Designing an antibody Fv against a DUF4351 domain-containing protein

The target is a DUF4351 domain-containing protein from a Deltaproteobacteria bacterium: MRDLREEFERRGKLEGKLEGKLEGEASALLRVLARRGIAIDDGMRARVLACSDAATLEAWLDRAATAADATEVFGEGGT

The starting antibody, numbered sequentially along each chain: VH: EVQLQQSGAELVRPGASVKLSCTASGFTSTDYDIHWVKQRPEQGLEWIGRIYLKSGETRYAPKFQDKATITADTSSNTAYLQLSSLTSEDTAVYYCTRGKEPDGLYFLYWGQGTTLTVSS VL: DIQMTQTTSSLSASLGDRVTISCRASQDIVNVLNWYQQKPDGTVKLLIYYADKLQSGVPSRFSGSGSGTDYSLTISNLEQEDIATYFCQQSLPFPFTFGGGTKVEIK

The two are predicted to dock like this:
């Protein structure tokens, strides 16, 4: 079975985010938000953990460095 | 165990270009960044940029955007640093580095460094 | 770009001394501050990550502290193998930046 890892990764998306760079950046973002006292609800937390786009996570991380609240991190149009 | 093996020392003339390599072994996933760091004597360490091996996406420090091009060959887990229009200011040791899973905001694995000498 | 300043570029201390190396960021970096040791042969090793977390395999005589803009690395009992240059580095936000380094020598 070539690339069995990719098959398990597809199944893992049904149960949560796979390990690697994206998990690392999501974890780092949550750590920064907690350290800065920026409150996020369960929906925002789930959105962070489910994010599959490195550019998006890195943009959120960059904003989290100076943001005053969750809106400044994720934006009103955080779509 | 993850190891980062860098290409050998280079002696080049001003105005030329050079391409340095960094090959990761002991790990088959491409779901990580390779970063490049420059060190000149007396100048300390400067972050150049990184490439996300899985997507090929790059980010650069502003001062290196017109000097450096980072690429990768995901089939061989190899990242490259190309430096153009070389001057004596490019004489340095260049390191590749990688963070620790799952956290990518610190550099656990370092290559041995590649010395580049730009000399007329 | 965030400037990381290590005002002491070199210091000399005796074996067994407590040595403290300072690092200042130009803005709050939210404890995303790492410390590296570079030996004279060029080998680089992570010591401390996220300001105060000791990397596995690093001797417990090393510790990190600080928050906001002011951070420090302490060697509680200087040993011969601690002769090296020590760099701080921030990873929030891009671009990542390093302090200028502090060279530690035995007098």
């Amino acid at each position: 079975m070539r690339d069995l890892r990719e098959e398990f990764e597809r199944r893992g998306k049904l149960e949560g985010k796979l390990e690697g760079k994206l998990e690392g950046e999501a974890s780092a973002l949550l750590r920064v938000l907690a350290r800065r006292g920026i409150a996020i609800d369960d929906g925002m937390r789930a959105r962070v953990l489910a994010c599959s786009d490195a550019a998006t996570l890195e943009a959120w991380l960059d904003r989290a460095a100076t943001a005053a609240d969750a809106t400044e991190v994720f934006g009103e149009g955080g779509t | 165990e993850v190891q980062l093996q860098q290409s050998g020392a280079e002696l080049v003339r001003p105005g030329a270009s050079v391409k340095l390599s960094c090959t990761a072994s002991g790990f088959t996933s491409t779901d990580y960044d390779i970063h490049w760091v420059k060190q000149r004597p007396e100048q300390g360490l400067e972050w150049i940029g990184r490439i996300y091996l899985k997507s090929g996406e790059t980010r650069y420090a502003p001062k290196f955007q017109d000097k450096a091009t980072i690429t990768a060959d995901t089939s061989s887990n190899t990242a490259y640093l190309q430096l153009s229009s070389l001057t004596s200011e490019d004489t340095a040791v260049y390191y590749c580095t990688r963070g620790k899973e799952p956290d990518g905001l610190y550099f656990l694995y370092w290559g041995q460094g590649t010395t580049l000498t730009v000399s007329s | 770009d965030i400037q990381m300043t290590q005002t002491t570029s070199s210091l000399s201390a005796s074996l067994g001394d407590r040595v403290t190396i300072s690092c200042r960021a130009s803005q709050d970096i939210v404890n995303v501050l790492n410390w590296y040791q570079q030996k004279p042969d060029g080998t680089v090793k992570l010591l401390i990550y996220y300001a105060d977390k000791l990397q596995s395999g690093v001797p417990s005589r090393f510790s990190g502290s600080g928050s906001g803009t002011d951070y420090s690395l302490t060697i509680s009992n200087l040993e011969q193998e601690d002769i090296a240059t020590y760099f701080c580095q921030q990873s929030l936000p891009f671009p990542f930046t390093f302090g200028g380094g502090t060279k530690v020598e035995i007098k």

All structures and binding effects here are computed predictions, and none is an experimental finding.

Step 1 combines heavy D31N + light L92F + light P93F and is predicted to be strongly unfavorable relative to the starting design, our initial reference. In that design, heavy Asp31 hydrogen-bonds to the backbone of target Lys21, light Leu92 rests on target Val32, Leu61 and Ala65, and light Pro93 meets target Asp62. The variant cannot be placed reliably, so its contacts offer no explanation. The reference stays.

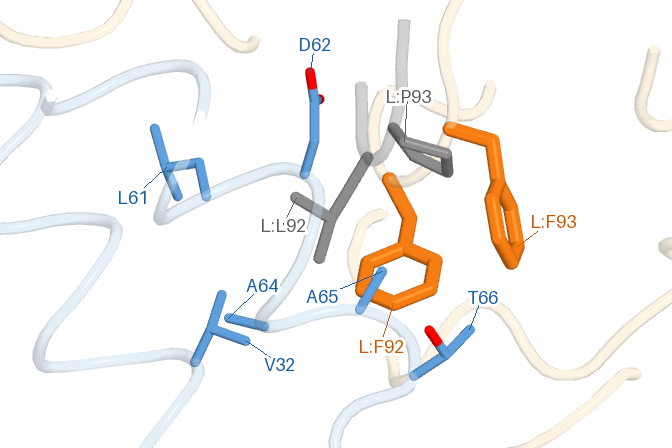
Light L92F + P93F near target Val32, Leu61, Asp62 and Ala65, with old side chains gray, new ones orange and target residues blue. Dashes in these pictures mark polar contacts in a single prediction; the text goes by what most predictions agree on, which may be fewer bonds.

In step 2, with heavy R59H + light N31W + light Y50Q, the binder is predicted to hold the target far less firmly. Heavy Arg59 normally forms salt bridges with target Glu58 and Asp62, while light Asn31 and Tyr50 lie against target Arg35 and Arg31, respectively. No dependable structure emerges. A mostly neutral histidine probably serves those acids poorly, though any of the three replacements could contribute. None is kept.

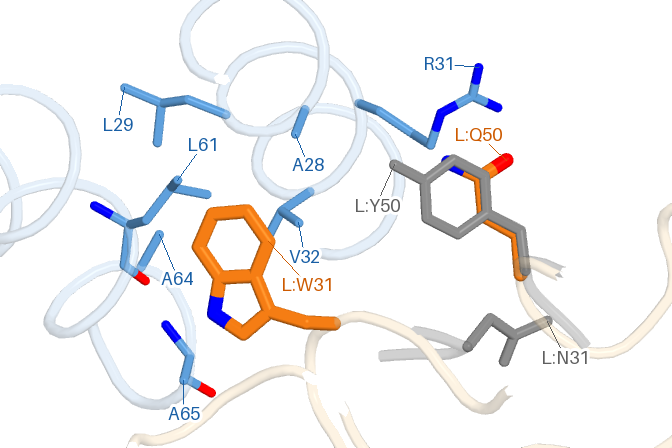
Light N31W + Y50Q with target Ala28, Arg31 and Val32.

With heavy R59K + light Y50L in place for step 3, predicted binding falls sharply. Lysine keeps the positive charge facing target Glu58 and Asp62 but lacks arginine's broad hydrogen-bonding head, and leucine removes the ring lying on target Arg31. The new arrangement is uncertain, and either loss could matter. The starting design remains the reference.

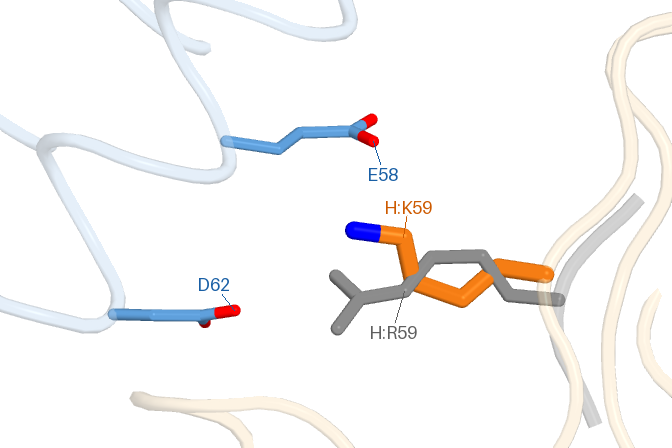
Heavy R59K with target Glu58 and Asp62.

Step 4 brings light V30A + Y50E + L92F, and predicted binding is stronger than for the reference. In CDR-L2, where Tyr50 only leans on target Arg31, Glu50 forms salt bridges with both target Arg31 and Arg35. In CDR-L3, Phe92 retains leucine's contacts with target Val32, Leu61 and Ala65 and adds Ala64. In CDR-L1, the smaller Ala30 gives up target Arg36, stays against target Val32 and Arg35, and hydrogen-bonds to the latter through its backbone.

An acid between two arginines and a larger ring on a nonpolar patch both make chemical sense, although their contributions cannot be separated. All three replacements enter the new reference.

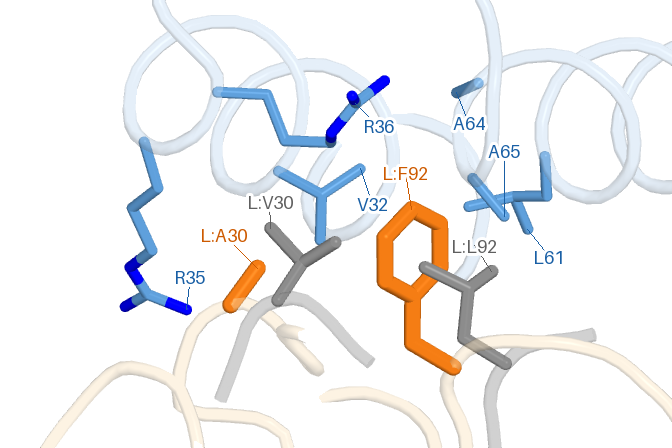
Light L92F + V30A with target Val32, Arg35, Arg36, Leu61, Ala64 and Ala65.

In step 5, the complex bearing heavy Y52I + heavy D103L + light N31L is predicted to be much looser than the reference. Beforehand, heavy Tyr52 sits against target Lys21 and Ala54, heavy Asp103 grazes target Arg31, and light Asn31 meets target Arg35. The variant has no trustworthy placement, but putting hydrocarbon in place of polar groups beside charged residues is a plausible cost. The set is dropped.

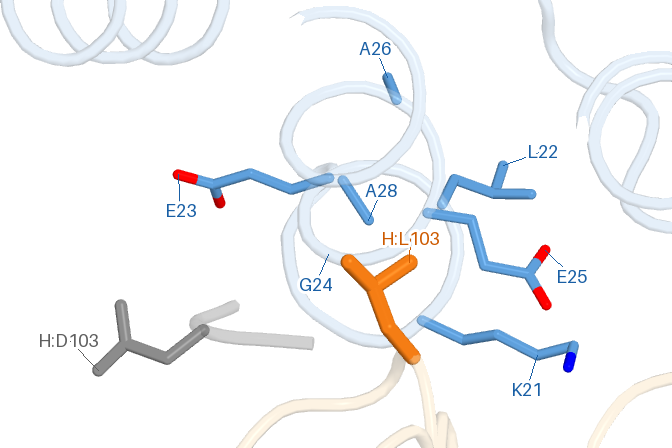
Heavy D103L with target Glu23, Gly24, Glu25 and Ala28.

For the step 6 binder, carrying heavy G104Y + light K53S, predicted association is favored over the reference. Gly104 in CDR-H3 has no lasting target contact, whereas tyrosine reaches target Gly24, Glu25 and Leu61. Light Lys53 holds a positive charge near target Arg35, and serine removes it without making a steady contact of its own.

Added packing and reduced repulsion could both help, and the antibody also shifts on the target. This pair joins the step 4 replacements in the reference.

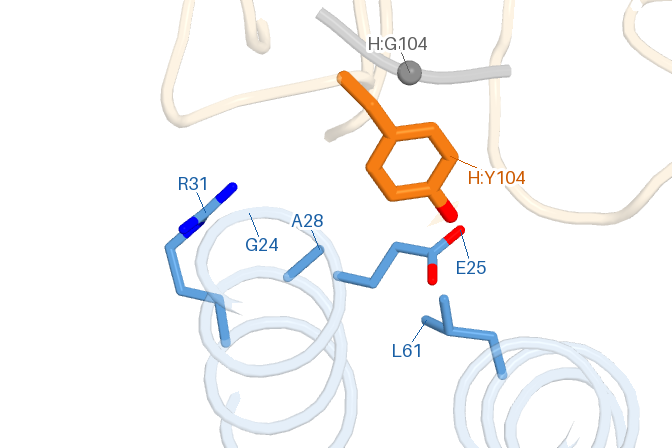
Heavy G104Y with target Gly24, Glu25 and Leu61.

Step 7, heavy G26E + light A30D + light V32Y, is computed to be highly unfavorable. In the reference, heavy Gly26 makes no stable contact, light Ala30 fits against target Val32 and Arg35, and light Val32 brushes the same pair. Larger side chains might crowd this spot, but the variant's structure is too uncertain to tell. Nothing carries forward.

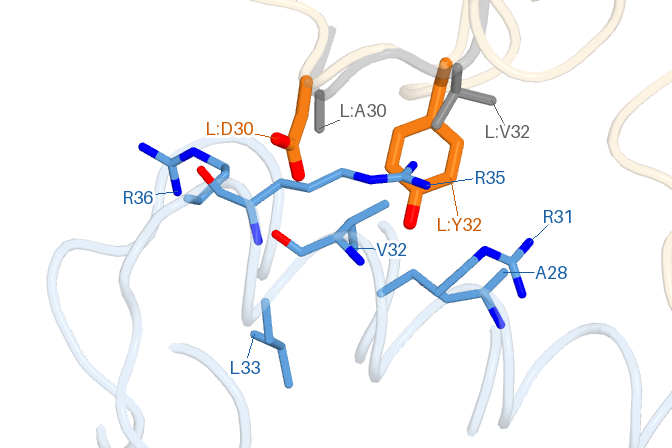
Light V32Y + A30D with target Arg31, Val32, Arg35 and Arg36.

With heavy G26Y + heavy L105I + light E50Y in step 8, the modelled binder grips the target far less firmly. Light Tyr50 still touches target Arg31 but cannot make glutamate's salt bridges to Arg31 and Arg35. Heavy Ile105 loses leucine's contact with target Ala28, and heavy position 26 stays unengaged.

The antibody also moves, losing the salt bridge from heavy Asp103 to target Arg31, the contact of heavy Tyr104 with target Glu25, and the hydrogen bond from light Ala30 to target Arg35. The losses around the two arginines probably contribute, and the reference stands.

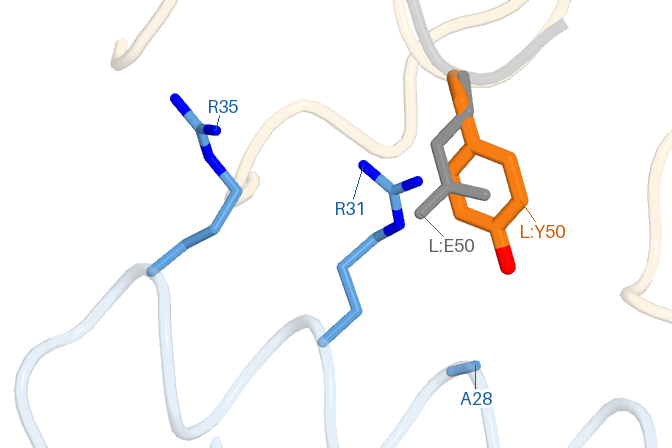
Light E50Y with target Ala28, Arg31 and Arg35.

Step 9 puts heavy D31P + L105T in place, and expected binding drops steeply. Heavy Asp31 ordinarily lies on target Gly20 and hydrogen-bonds to the backbone of Lys21, while heavy Leu105 covers target Ala28. Proline restricts the loop and has no polar side chain, and threonine offers less nonpolar surface. Without a reliable structure, these remain possible causes. Both replacements are set aside.

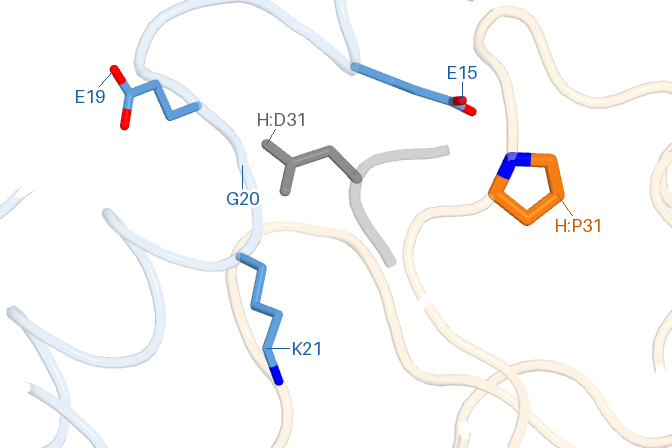
Heavy D31P with target Glu19, Gly20 and Lys21.

With heavy E101P + heavy L108A + light E50Y in step 10, computed binding is weaker than for the reference. Heavy Glu101 skims target Lys17 and Gly20, which proline does not, and heavy position 108 has no steady contact either way. Light Tyr50 again keeps contact with target Arg31 while forfeiting the salt bridges.

As the antibody shifts, heavy Tyr52 leaves target Ala54, and the bonds from heavy Asp103 and light Ala30 to the target arginines disappear again. The resemblance to step 8 suggests that light Glu50 helps hold this region together. The reference is unchanged.

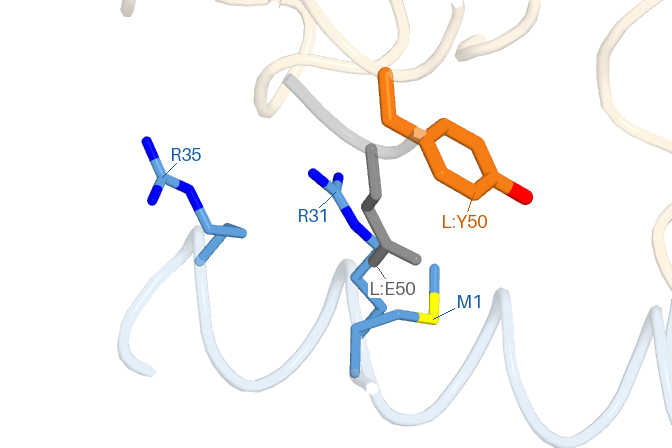
Light E50Y with target Met1, Arg31 and Arg35.

In step 11, the complex bearing heavy D31N + R59N is expected to be far looser. Asparagine removes the charge from heavy Asp31, beside target Gly20 and Lys21, and cannot reproduce the salt bridges from heavy Arg59 to target Glu58 and Asp62. Lost electrostatic attraction is a reasonable guess, though the new contacts are unresolved. Neither replacement is retained.

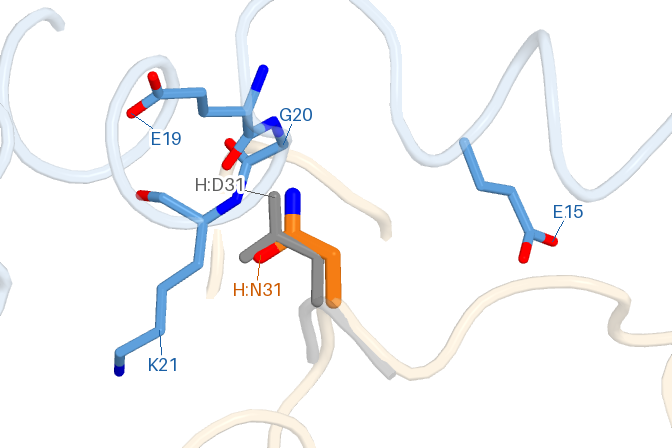
Heavy D31N with target Glu19, Gly20 and Lys21.

For the binder carrying heavy D31Y + light D28Q in step 12, modelled association is strongly disfavored. Light Asp28 has only a glancing contact with target Arg36, while heavy Asp31 bonds to the target backbone at Lys21. A bulky tyrosine may not suit that close approach, but there is no clear structure to check. The pair is discarded.

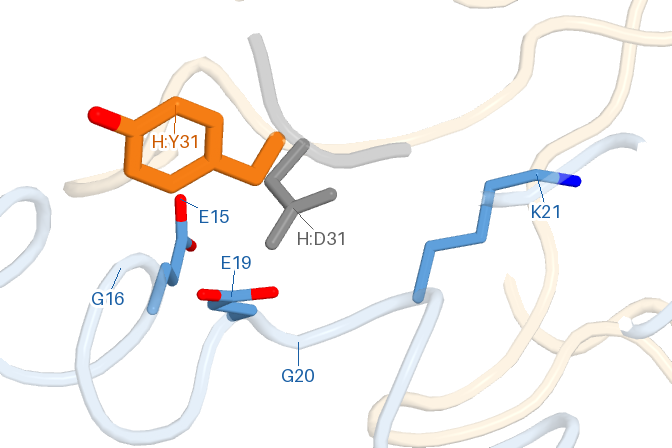
Heavy D31Y with target Glu15, Glu19, Gly20 and Lys21.

Step 13, heavy D33S + light E50Y + light F92L, is very unfavorable in the prediction. It removes the acid pairing with target Lys21, the acid bridging target Arg31 and Arg35, and the ring covering the patch around target Leu61. The variant finds no well-defined position, perhaps because several anchors go at once. The reference holds.

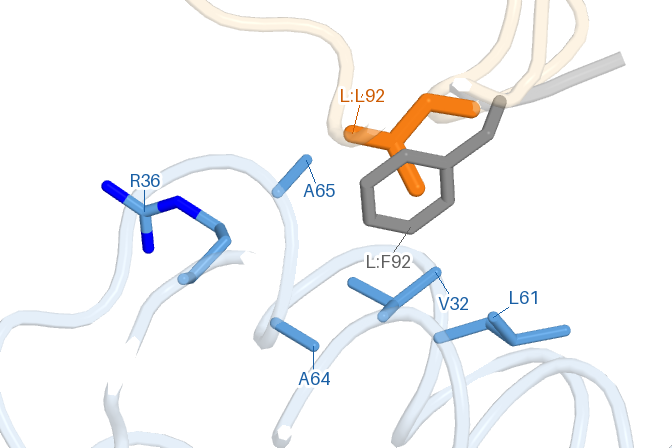
Light F92L with target Val32, Arg36, Leu61, Ala64 and Ala65.

With heavy D33Q + R59I in step 14, the binder is expected to hold on much less firmly. Heavy Asp33 sits near target Glu25 and Glu58, so glutamine could ease repulsion, but it also gives up the salt bridge to target Lys21. Isoleucine cannot pair with target Glu58 and Asp62 as heavy Arg59 does. The resulting geometry is unclear, and the lost bridges may outweigh any relief. Neither is kept.

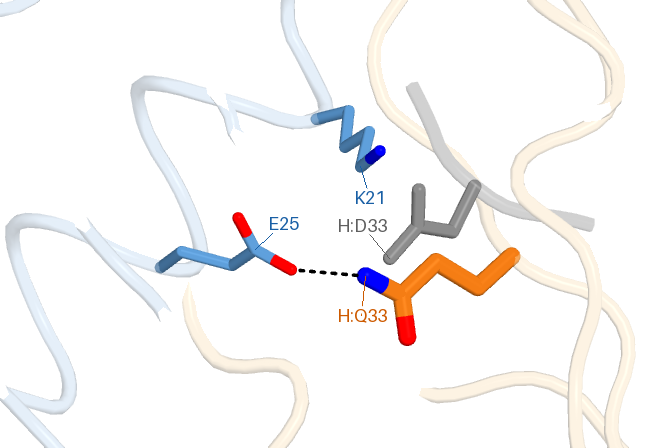
Heavy D33Q with target Lys21 and Glu25.

Step 15 installs heavy E57L + R59L, and computed binding falls a long way. Heavy Glu57 only brushes target Ala55, so losing the bridges from heavy Arg59 to target Glu58 and Asp62 seems the likelier cause. The leucines cannot be placed with confidence, and the reference stays.

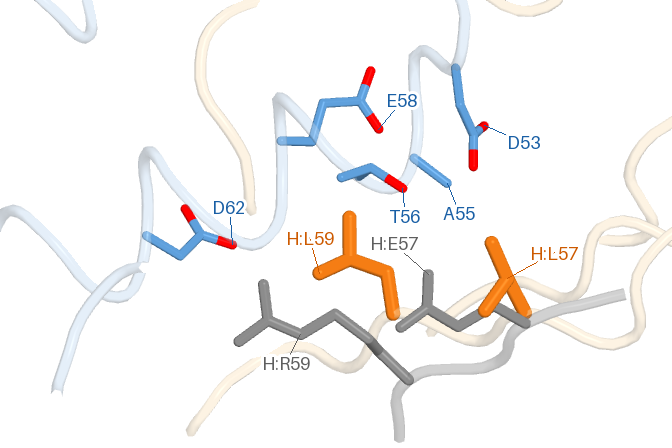
Heavy R59L + E57L with target Ala55, Glu58 and Asp62.

With heavy Y32F + Y52D + R59Y in step 16, predicted binding is far weaker than for the reference. Heavy Tyr32 has no regular target partner. The other replacements remove the ring lying on target Lys21 and Ala54 and the charge facing target Glu58 and Asp62. A more negative CDR-H2 probably suits this acidic stretch poorly, though no dependable structure shows it. The set is dropped.

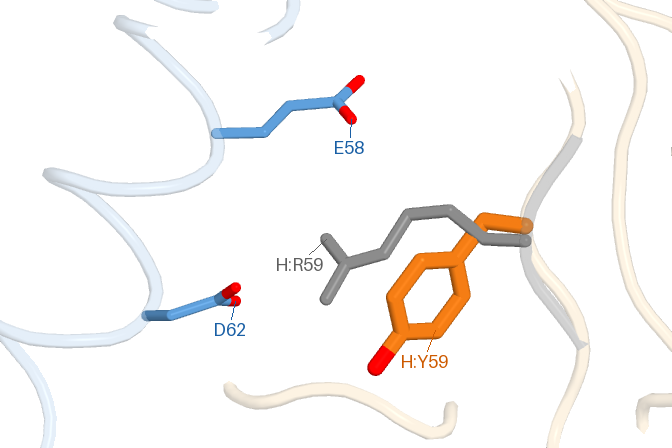
Heavy R59Y with target Glu58 and Asp62.

The best design is the reference from step 6, carrying heavy G104Y and light V30A + Y50E + K53S + L92F. It is predicted to bind far better than the start, with moderate confidence in the modelled interface.

Its sequence: VH: EVQLQQSGAELVRPGASVKLSCTASGFTSTDYDIHWVKQRPEQGLEWIGRIYLKSGETRYAPKFQDKATITADTSSNTAYLQLSSLTSEDTAVYYCTRGKEPDYLYFLYWGQGTTLTVSS VL: DIQMTQTTSSLSASLGDRVTISCRASQDIANVLNWYQQKPDGTVKLLIYEADSLQSGVPSRFSGSGSGTDYSLTISNLEQEDIATYFCQQSFPFPFTFGGGTKVEIK

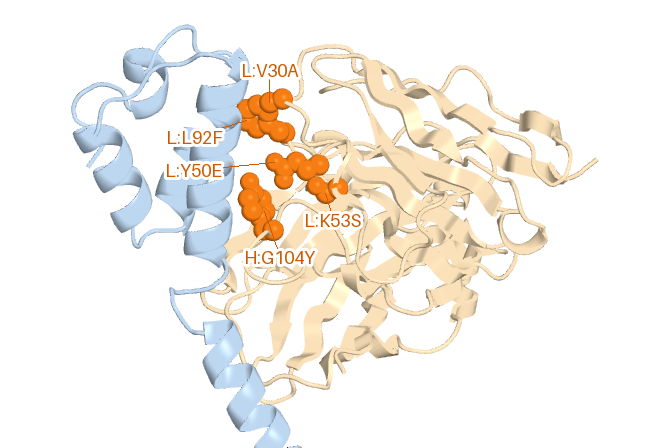
The whole final complex, with the target pale blue, the binder pale orange and side chains that differ from the start as orange spheres.

The predictions favor a binder that matches this target's charges patch by patch. Target Arg31 and Arg35 suit acids at light 50 and heavy 103, with a neutral residue at light 53. Target Glu58 and Asp62 suit arginine at heavy 59, assisted at Glu58 by heavy Arg50. Around target Lys21, the favored residues are heavy Asp31, Asp33 and Tyr52. For packing, the predictions favor aromatic rings at light 92 and heavy 104, a small side chain at light 30, and leucine at heavy 105 against target Ala28.

They argue against returning light 50 to tyrosine, making light Asn31 hydrophobic, removing either CDR-H1 aspartate, or replacing heavy Arg59, even with lysine. Because every step changes several residues, these preferences are inferred from combinations and do not establish the effect of any single replacement.